Scientist: The target is thiol reductase thioredoxin from Comamonadaceae, with this sequence: MSHSLTDPDLLALLSDTLNGAAAPAGAAGAVICLCAQWCGTCREFATGFQQAAQAHPGLVFRWVDVEDESAAVGDLDVETFPTLVIGAADGGVRFAGPVLPQAAQIPRLLKSLGL

The starting minibinder is: SEREEIMRRIRRLERRVRWLIMRVREIDDPEHEALNERLIEQLRLLLYQFRNKKEEIDHVKDPEELQELYAKIRPFLARREAEIDAIRAIVRAQ

In silico complex, binder last:
């Protein structure tokens, strides 16, 4: 189930990611994966996530473990993994929802979202 | 509000239970199969109990009765949270 793109917890997560110490200067947006360490589909997705990060150096890629970083997740109701949150530095959250654990998911979404 | 606070706490505990069920189902260990089946049954009972508490809150209309109900629900949630923590520790040890 997709979240409302104006959910305050989503906006805070995006803002914190864009303002984080690892963010490239002037990043155009962020790609955030919400996952759990024990989850097999998350481990399956991890390589594709890393590959997408390398291919998009102007975006901040952040992997969030929902149990270890529960403060960052707040009250977000994450029911399945992997879940992506994608947003623009100047436009807010553009996508939030579950994805298949496939490498092609991220480039397709970024193209569709104009990132 | 106190209703929103308690409902959020219940929903957070329900999420933790659902994640634990998912985690136990990913364990492929015949030596612990019977234990893990019992853990899933305990976790499902927790979800049932949380659903019943939400329904109790929805059915009480008198503000004074609702305050008495909240006073009982808070220690119930604390005990259920401790139970969830204990199950999580068992699952992590596998």
């Amino acid at each position: 189930m997709s979240h409302s793109l104006t959910d305050p917890d989503l906006l805070a997560l995006l803002s914190d990611t864009l303002n984080g110490a690892a963010a490239p200067a002037g990043a155009a947006g962020a790609v955030i994966c919400l996952c759990a360490q024990w989850c097999g589909t998350c481990r399956e997705f991890a390589t594709g996530f890393q590959q997408a990060a390398q291919a998009h150096p102007g975006l901040v890629f952040r992997w969030v473990d929902v149990e270890d970083e529960s403060a960052a997740v707040g009250d977000l109701d994450v029911e399945t993994f992997p879940t992506l949150v994608i947003g623009a530095a100047d436009g807010g959250v553009r996508f939030a929802g579950p994805v298949l654990p496939q490498a092609a998911q991220i480039p397709r979404l970024l193209k569709s979202l104009g990132l | 509000s106190e209703r929103e606070e308690i409902m959020r706490r219940i929903r957070r505990l329900e999420r933790r239970v659902r994640w634990l069920i998912m985690r136990v189902r990913e364990i492929d260990d015949p030596e612990h199969e019977a234990l893990n089946e019992r853990l899933i049954e305990q976790l499902r009972l927790l979800l049932y109990q949380f659903r019943n508490k939400k329904e109790e809150i929805d059915h009480v209309k008198d503000p004074e009765e609702l305050q008495e109900l909240y006073a009982k629900i808070r220690p119930f949630l604390a005990r259920r949270e401790a139970e969830i923590d204990a199950i999580r520790a068992i699952v992590r040890a596998q």

Colleague: Every structure here is computed rather than measured, as is every verdict on whether a swap helps, harms or preserves binding.

Scientist: The first trial makes Arg8Gln, Arg12Glu and Arg23Ile in the binder's first helix. What happens?

Colleague: Predicted binding is much weaker. In the starting design, Arg8 rests against the target's Asp75, Arg12 forms a salt bridge with it, and Arg23 lies against the target's Trp38. The variant cannot be placed reliably. Putting a negative charge near Asp75 may contribute, but the swaps aren't separated.

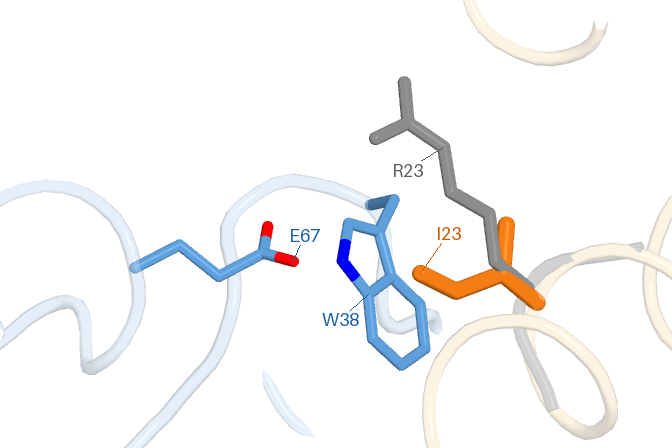
Arg23Ile near target Trp38 and Glu67, with the variant laid onto the earlier pose, the old side chain gray, the new one orange and target residues blue. Throughout, dashed lines are the polar contacts of just the one model drawn; the text follows the consensus of the predictions, so the two can differ.

Scientist: What about Arg12Met alone?

Colleague: It comes out behind in the prediction, with no dependable binding position. Methionine is uncharged and cannot keep the salt bridge to Asp75, which this version of the binder seems to need.

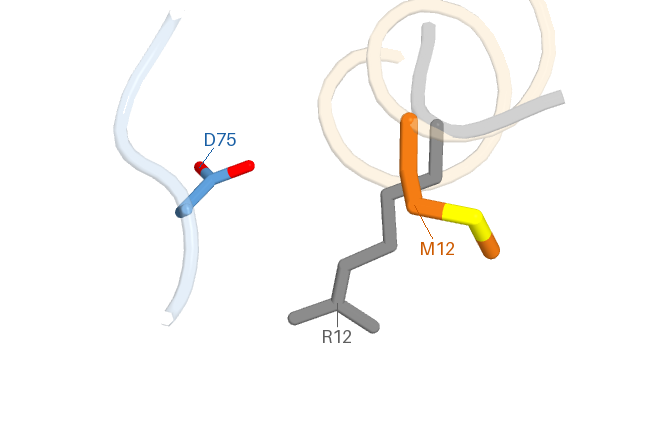
Arg12Met beside target Asp75.

Scientist: And Trp19Arg, Glu26Arg and Phe76Trp together?

Colleague: That variant is less likely to bind, by the model, and its placement is uncertain. The binder's Trp19 lies against the target's Val66, Glu67 and Phe81 and hydrogen-bonds to the backbone of Val78. Arginine plausibly suits that largely nonpolar patch poorly. But Glu26's hydrogen bond to the target's Gly40 backbone is also at stake, and Phe76 changes too, on the binder's third helix away from the interface.

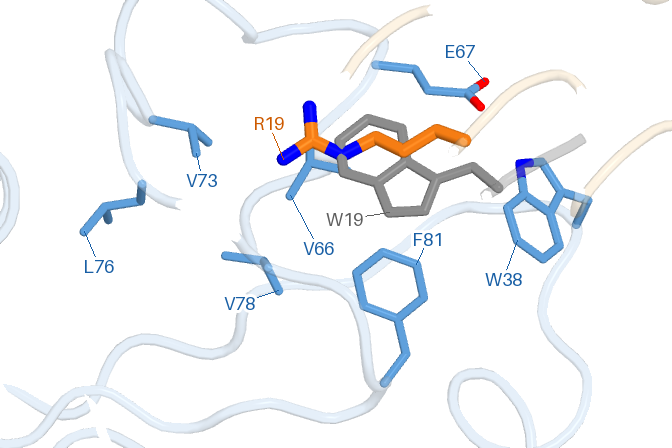
Trp19Arg among target Trp38, Val66, Glu67, Val78 and Phe81.

Scientist: How do Arg8Leu, Arg12Glu and Arg15Val fare?

Colleague: They fall far behind in the prediction, and no convincing complex emerges. Arg8 and Arg12 both meet the target's Asp75, while Arg15 only grazes the loop from Gly74 to Val78. Stripping positive charge and adding glutamate beside this acidic loop probably costs attraction.

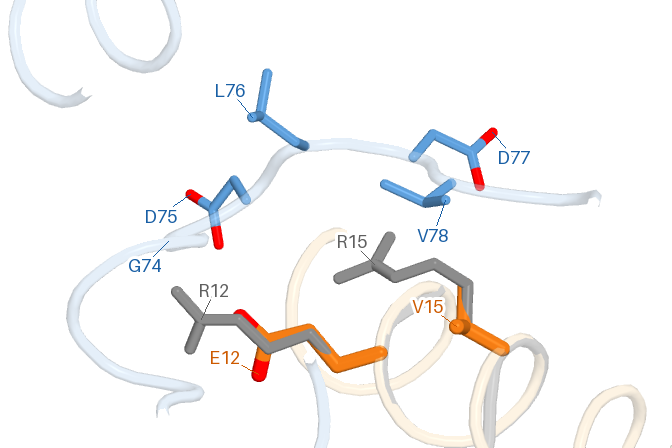
Arg15Val and Arg12Glu by target Gly74 to Val78, with the variant laid onto the earlier pose.

Scientist: Suppose the only swap is Arg15Asn.

Colleague: Predicted binding is weaker, and the binder's position becomes doubtful. Arg15's contact with the target loop is so light that it doesn't explain the loss.

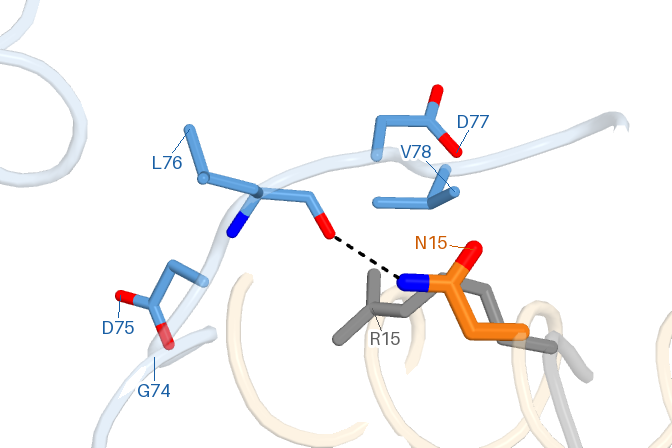
Arg15Asn beside target residues Gly74 to Val78.

Scientist: And Arg15Asn combined with Arg23His and Tyr48Glu?

Colleague: This comes out ahead in the prediction and becomes the parent sequence. Asn15's amide hydrogen-bonds to the backbone of the target's Leu76. His23 keeps the contact with Trp38, and its ring also touches and hydrogen-bonds to Glu67. Position 48, on the second helix, has no lasting target contact either way.

Elsewhere, the binder's Arg11 gains a salt bridge to Asp75 and Arg12 reaches Gly74, while the Trp19 contact with Phe81, the Glu26 bond to Gly40 and the binder's Arg88 salt bridge to Glu67 disappear. Since Asn15 alone is computed to be unfavorable, the gain seems to need one or both companion swaps.

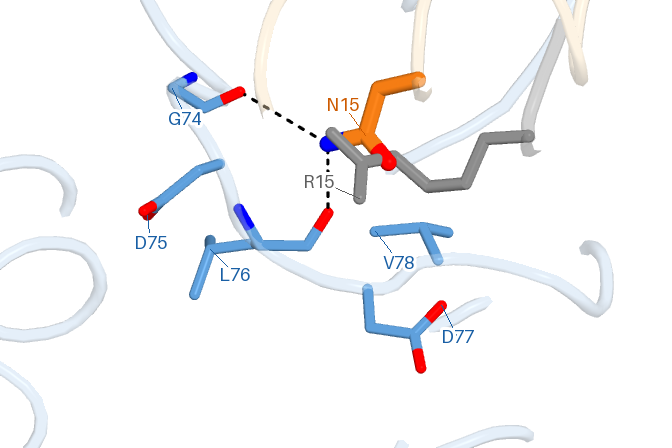
Arg15Asn with the target stretch from Gly74 to Val78, including Leu76.

Scientist: What does Arg12Met do in this background?

Colleague: Now it is computed to be favorable, and it joins the parent sequence. Arg12 here lies against Gly74 and Asp75 without a salt bridge. Methionine's long, flexible side chain keeps that packing, and Arg8 gains contact with Asp75. With Arg11 supplying the charge pairing, position 12 presumably no longer needs a charge, which would explain why the same swap fares differently in the starting design.

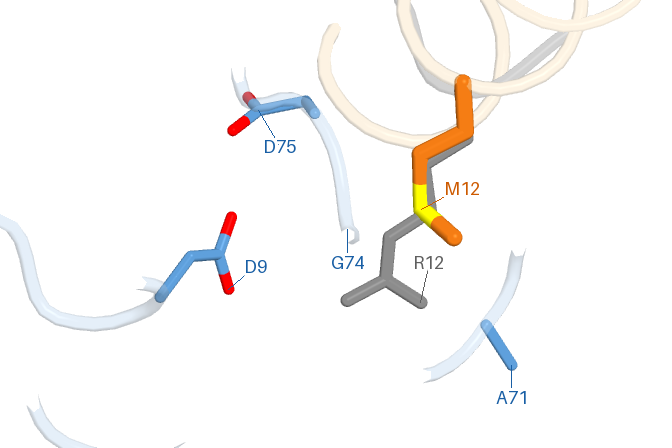
Arg12Met near target Asp9, Ala71, Gly74 and Asp75.

Scientist: What about Leu39Phe, Glu56Gln and Arg88Lys?

Colleague: Predicted binding weakens. On the third helix, Arg88 hydrogen-bonds to the backbone of the target's Glu67 and forms a salt bridge with Asp68. Lysine keeps the hydrogen bond and leans on Glu67 but loses the bridge. The other swaps, on the second helix, stay clear of the target, though they could affect the fold. The cause is unresolved.

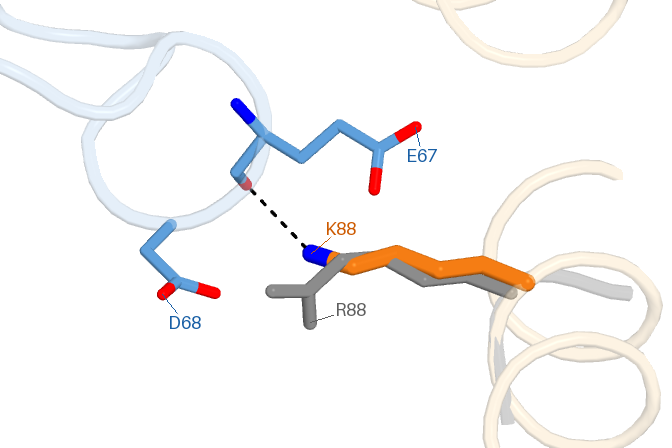
Arg88Lys beside target Glu67 and Asp68.

Scientist: And Asp28Asn with Glu33Ala?

Colleague: The prediction is essentially unchanged, so the parent sequence stays. These positions, in a binder loop and the second helix, don't engage the target before or after, which may be why removing their charges matters little.

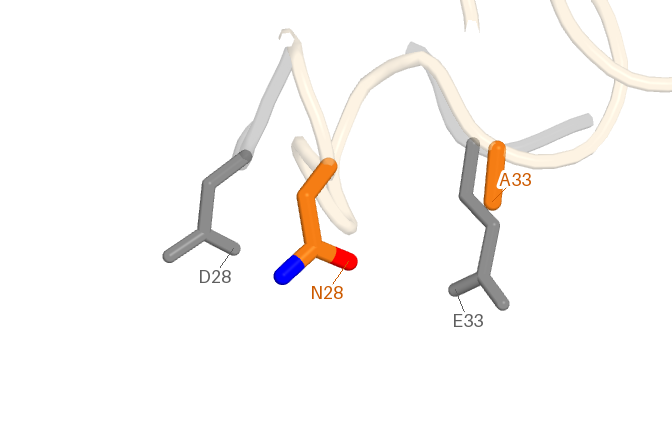
Asp28Asn and Glu33Ala, with no target residue close enough to draw.

Scientist: How does Trp19Leu with Glu26Gln compare?

Colleague: The pair is computed to be unfavorable. Trp19 touches the target's Val66 and Val73, and its ring NH can supply the hydrogen bond to Val78's backbone. Leucine touches Val66 and Phe81 but has no such donor. Gln26 rests on Trp38 just as Glu26 does, and Asn15 gains a bond to Asp75's backbone. Losing tryptophan is the likelier cause, though it isn't isolated.

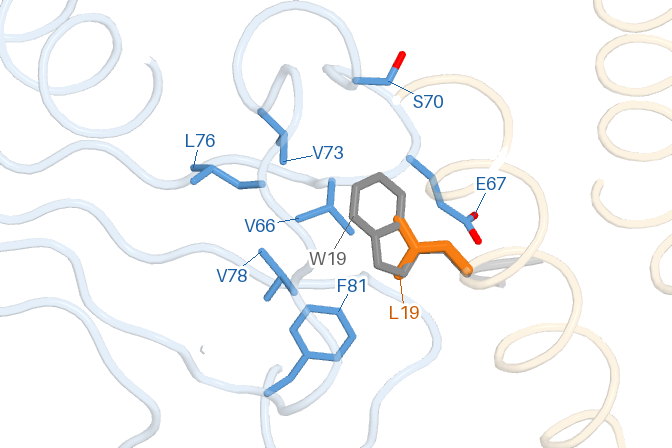
Trp19Leu among target Val66, Val73, Val78 and Phe81.

Scientist: What comes of Arg8Glu and Arg88His?

Colleague: They finish about level in the prediction, and neither is kept. Arg8's salt bridges to the target's Asp9 and Asp75 vanish, as do Arg88's links to Glu67 and Asp68. The binder adopts a different pose, with neither new residue engaged, so the tie doesn't show that those contacts are dispensable in the parent's arrangement.

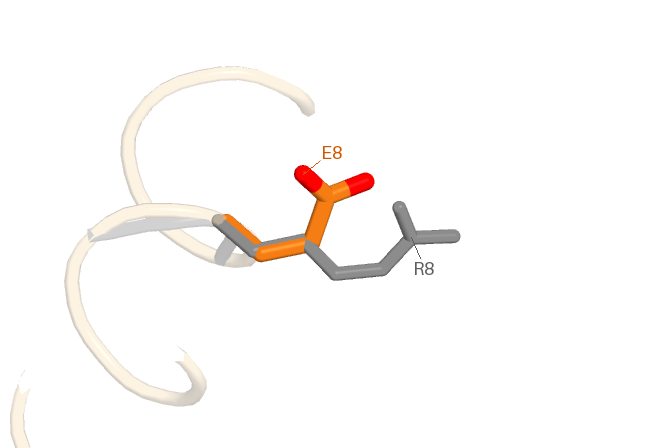
Arg8Glu, with the old binder laid onto the new pose and no target residue close enough to draw.

Scientist: And Arg88Lys paired with Ile90Glu?

Colleague: Predicted binding is stronger, and both enter the parent sequence. Lys88 keeps the hydrogen bond to Glu67's backbone without the Asp68 salt bridge, and Trp19 gains contact with the target's Ser70. Position 90 stays off the interface. The contacts don't clearly explain the gain, and since Lys88 also appears in a variant that falls behind, it can't take the credit alone.

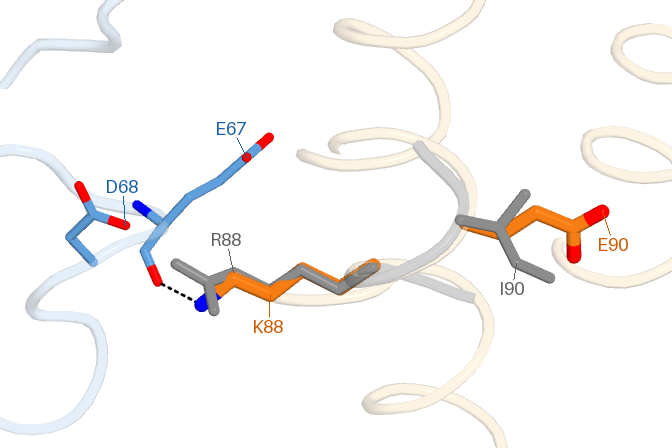
Arg88Lys and Ile90Glu, with target Glu67 and Asp68.

Scientist: What does Arg8Ala do by itself?

Colleague: It makes the binder far less likely to bind, by the model. Arg8 pairs with both Asp9 and Asp75 on the target, whereas alanine only brushes Asp75. Met12 also loses Asp75, and a new bond from Asn15 to Gly74's backbone doesn't compensate. In this pose, a long, positive side chain at position 8 appears important.

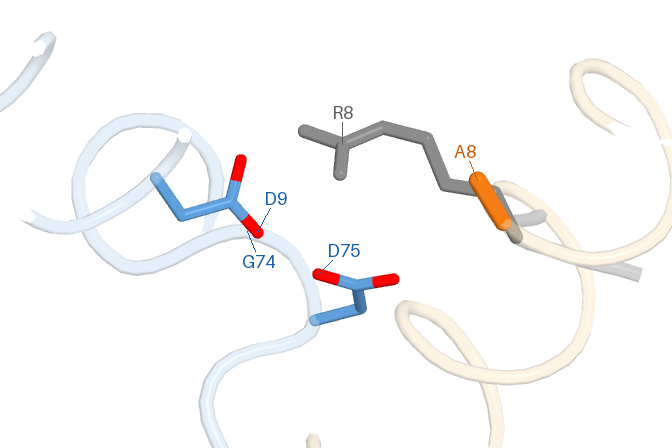
Arg8Ala near target Asp9, Gly74 and Asp75.

Scientist: How about Arg16Lys, Leu20Ile and Arg92Lys?

Colleague: Together they are computed to be strongly unfavorable, leaving no trustworthy pose. In the parent sequence, Arg16 rests on the target's Ser70, Leu20 skims Glu67, and Arg92 forms a salt bridge with Asp68. Charge and hydrophobic character are preserved, so side-chain shape or hydrogen-bond geometry may matter, though which position is responsible is unclear.

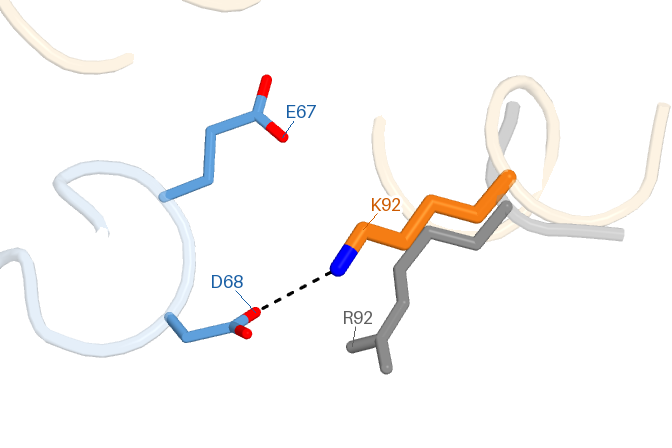
Arg92Lys beside target Glu67 and Asp68.

Scientist: And Met22Arg, His23Lys and Arg92Asn?

Colleague: Predicted binding is far weaker. Met22 nestles against the target's Trp38 and Phe81; arginine keeps Trp38 but trades Phe81 for a bond to Glu79's backbone. Lys23 still touches Trp38 and forms a salt bridge with Glu67, but lacks histidine's hydrogen bond to Trp38. Asn92 loses Asp68, the pose shifts, and Trp19 leaves Ser70. The new polar contacts apparently cannot repay those losses.

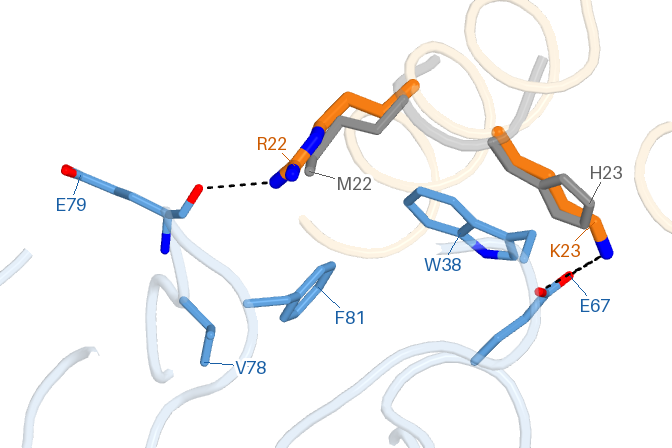
Met22Arg and His23Lys near target Trp38, Glu67, Glu79 and Phe81.

Scientist: What about Arg16Gln with Met22Tyr?

Colleague: That pair comes out far behind in the prediction. Gln16 keeps only a glancing contact with Ser70, and Tyr22 loses methionine's hold on Trp38 and Phe81. The binder shifts, and Trp19 again leaves Ser70. A rigid ring may fit poorly where flexible methionine sits, although Gln16 could share the blame.

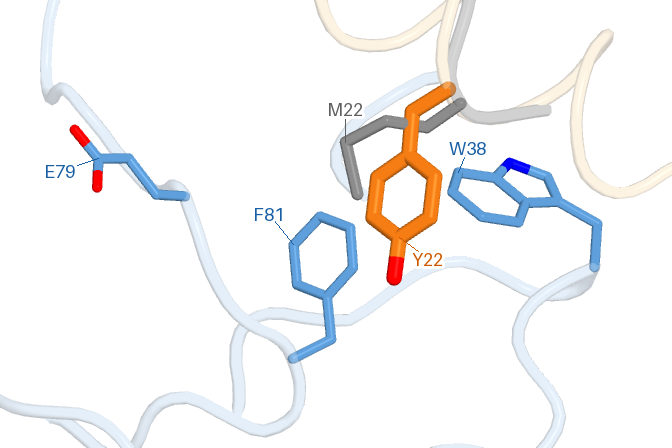
Met22Tyr near target Trp38, Glu79 and Phe81.

Scientist: And His23Leu alone?

Colleague: It is computed to be highly unfavorable, and the binder can't be positioned with any certainty. In the parent sequence, His23 both touches and hydrogen-bonds to the target's Trp38 and Glu67. Leucine offers comparable bulk but no polar atoms, suggesting that nonpolar packing alone is insufficient here.

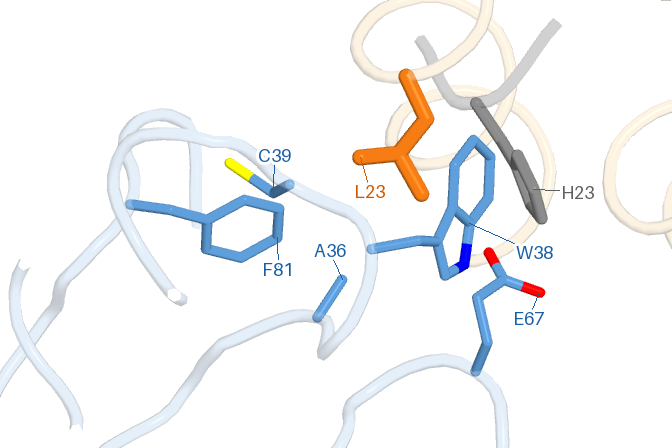
His23Leu among target Ala36, Trp38, Cys39, Glu67 and Phe81.

Scientist: What happens with Arg11Val, Trp19Asp and Glu26Met?

Colleague: Binding is much less likely, by the model. The binder takes another pose, where none of the new residues holds the target. Gone are Arg11's salt bridge to Asp75, Glu26's contact with Trp38, and Trp19's contacts with Val66, Ser70, Val73 and Val78. A small, negative aspartate seems ill suited to tryptophan's patch, but its share is unknown.

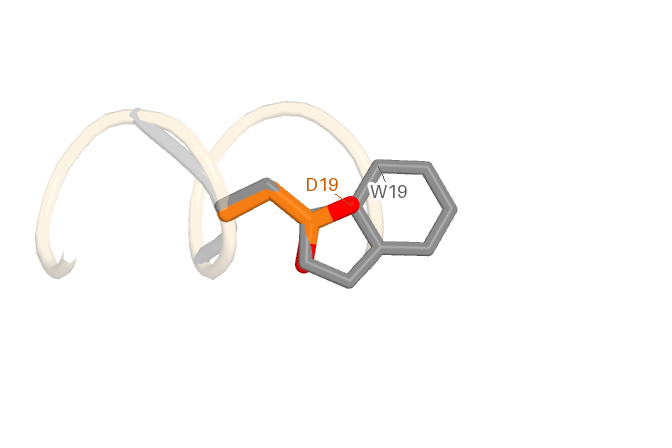
Trp19Asp, with the old binder laid onto the new pose and no target residue close enough to draw.

Scientist: And Met22Trp on its own?

Colleague: Predicted binding is much weaker. Methionine's contacts with Trp38 and Phe81 are lost, and the binder settles in a different pose with Trp22 disengaged. As with tyrosine, a bulky ring probably doesn't fit against those aromatic target residues.

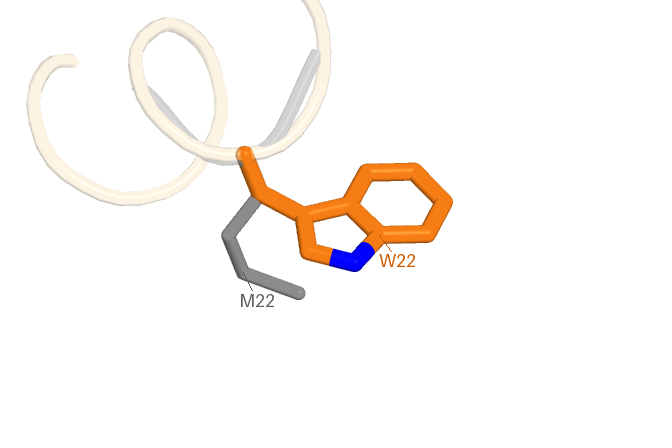
Met22Trp, with the old binder laid onto the new pose and no target residue close enough to draw.

Scientist: Which design is best overall?

Colleague: The one carrying Arg12Met, Arg15Asn, Arg23His, Tyr48Glu, Arg88Lys and Ile90Glu. It comes out far ahead of the start in the prediction, with a confidently modelled interface. Its sequence is: SEREEIMRRIRMLENRVRWLIMHVREIDDPEHEALNERLIEQLRLLLEQFRNKKEEIDHVKDPEELQELYAKIRPFLARREAEIDAIKAEVRAQ

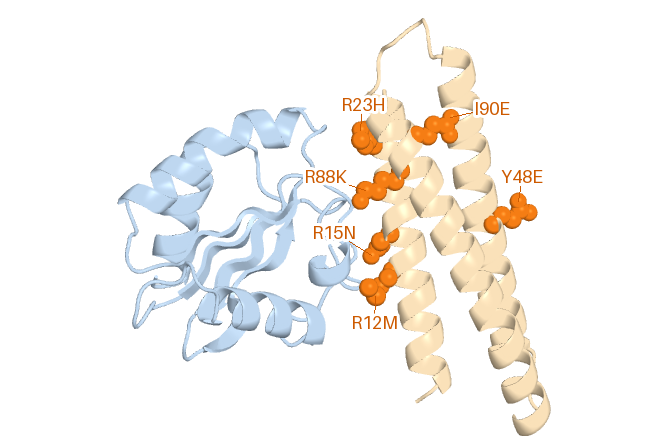
The whole final complex, with the target pale blue, the binder pale orange and side chains that differ from the start as orange spheres.

Scientist: So what does this target want from a binder?

Colleague: The predictions favor a first helix that carries most of the interface. At one end, binder Arg8 pairs with target Asp9 and Asp75, and Arg11 with Asp75. With those charges placed, methionine suits position 12, against Gly74 and Asp75. Asn15 bonds to the target's Leu76 backbone, though it is favored only alongside other swaps, and Arg16 rests on Ser70.

Further along, they favor tryptophan at 19 to cover target Val66, Ser70 and Val73 and bond to Val78's backbone. Position 22 suits flexible, nonpolar methionine against Trp38 and Phe81, and position 23 suits histidine, which packs and hydrogen-bonds with Trp38 and Glu67. Binder Glu26 also touches Trp38. From the third helix, Lys88 meets the target's Glu67 backbone and Arg92 pairs with Asp68.

The predictions argue against alanine at 8, tryptophan at 22 and leucine at 23. Less directly, because the evidence comes from combined swaps, they discourage glutamate at 12, replacing Trp19, tyrosine or arginine at 22, and disturbing Arg16 or Arg92.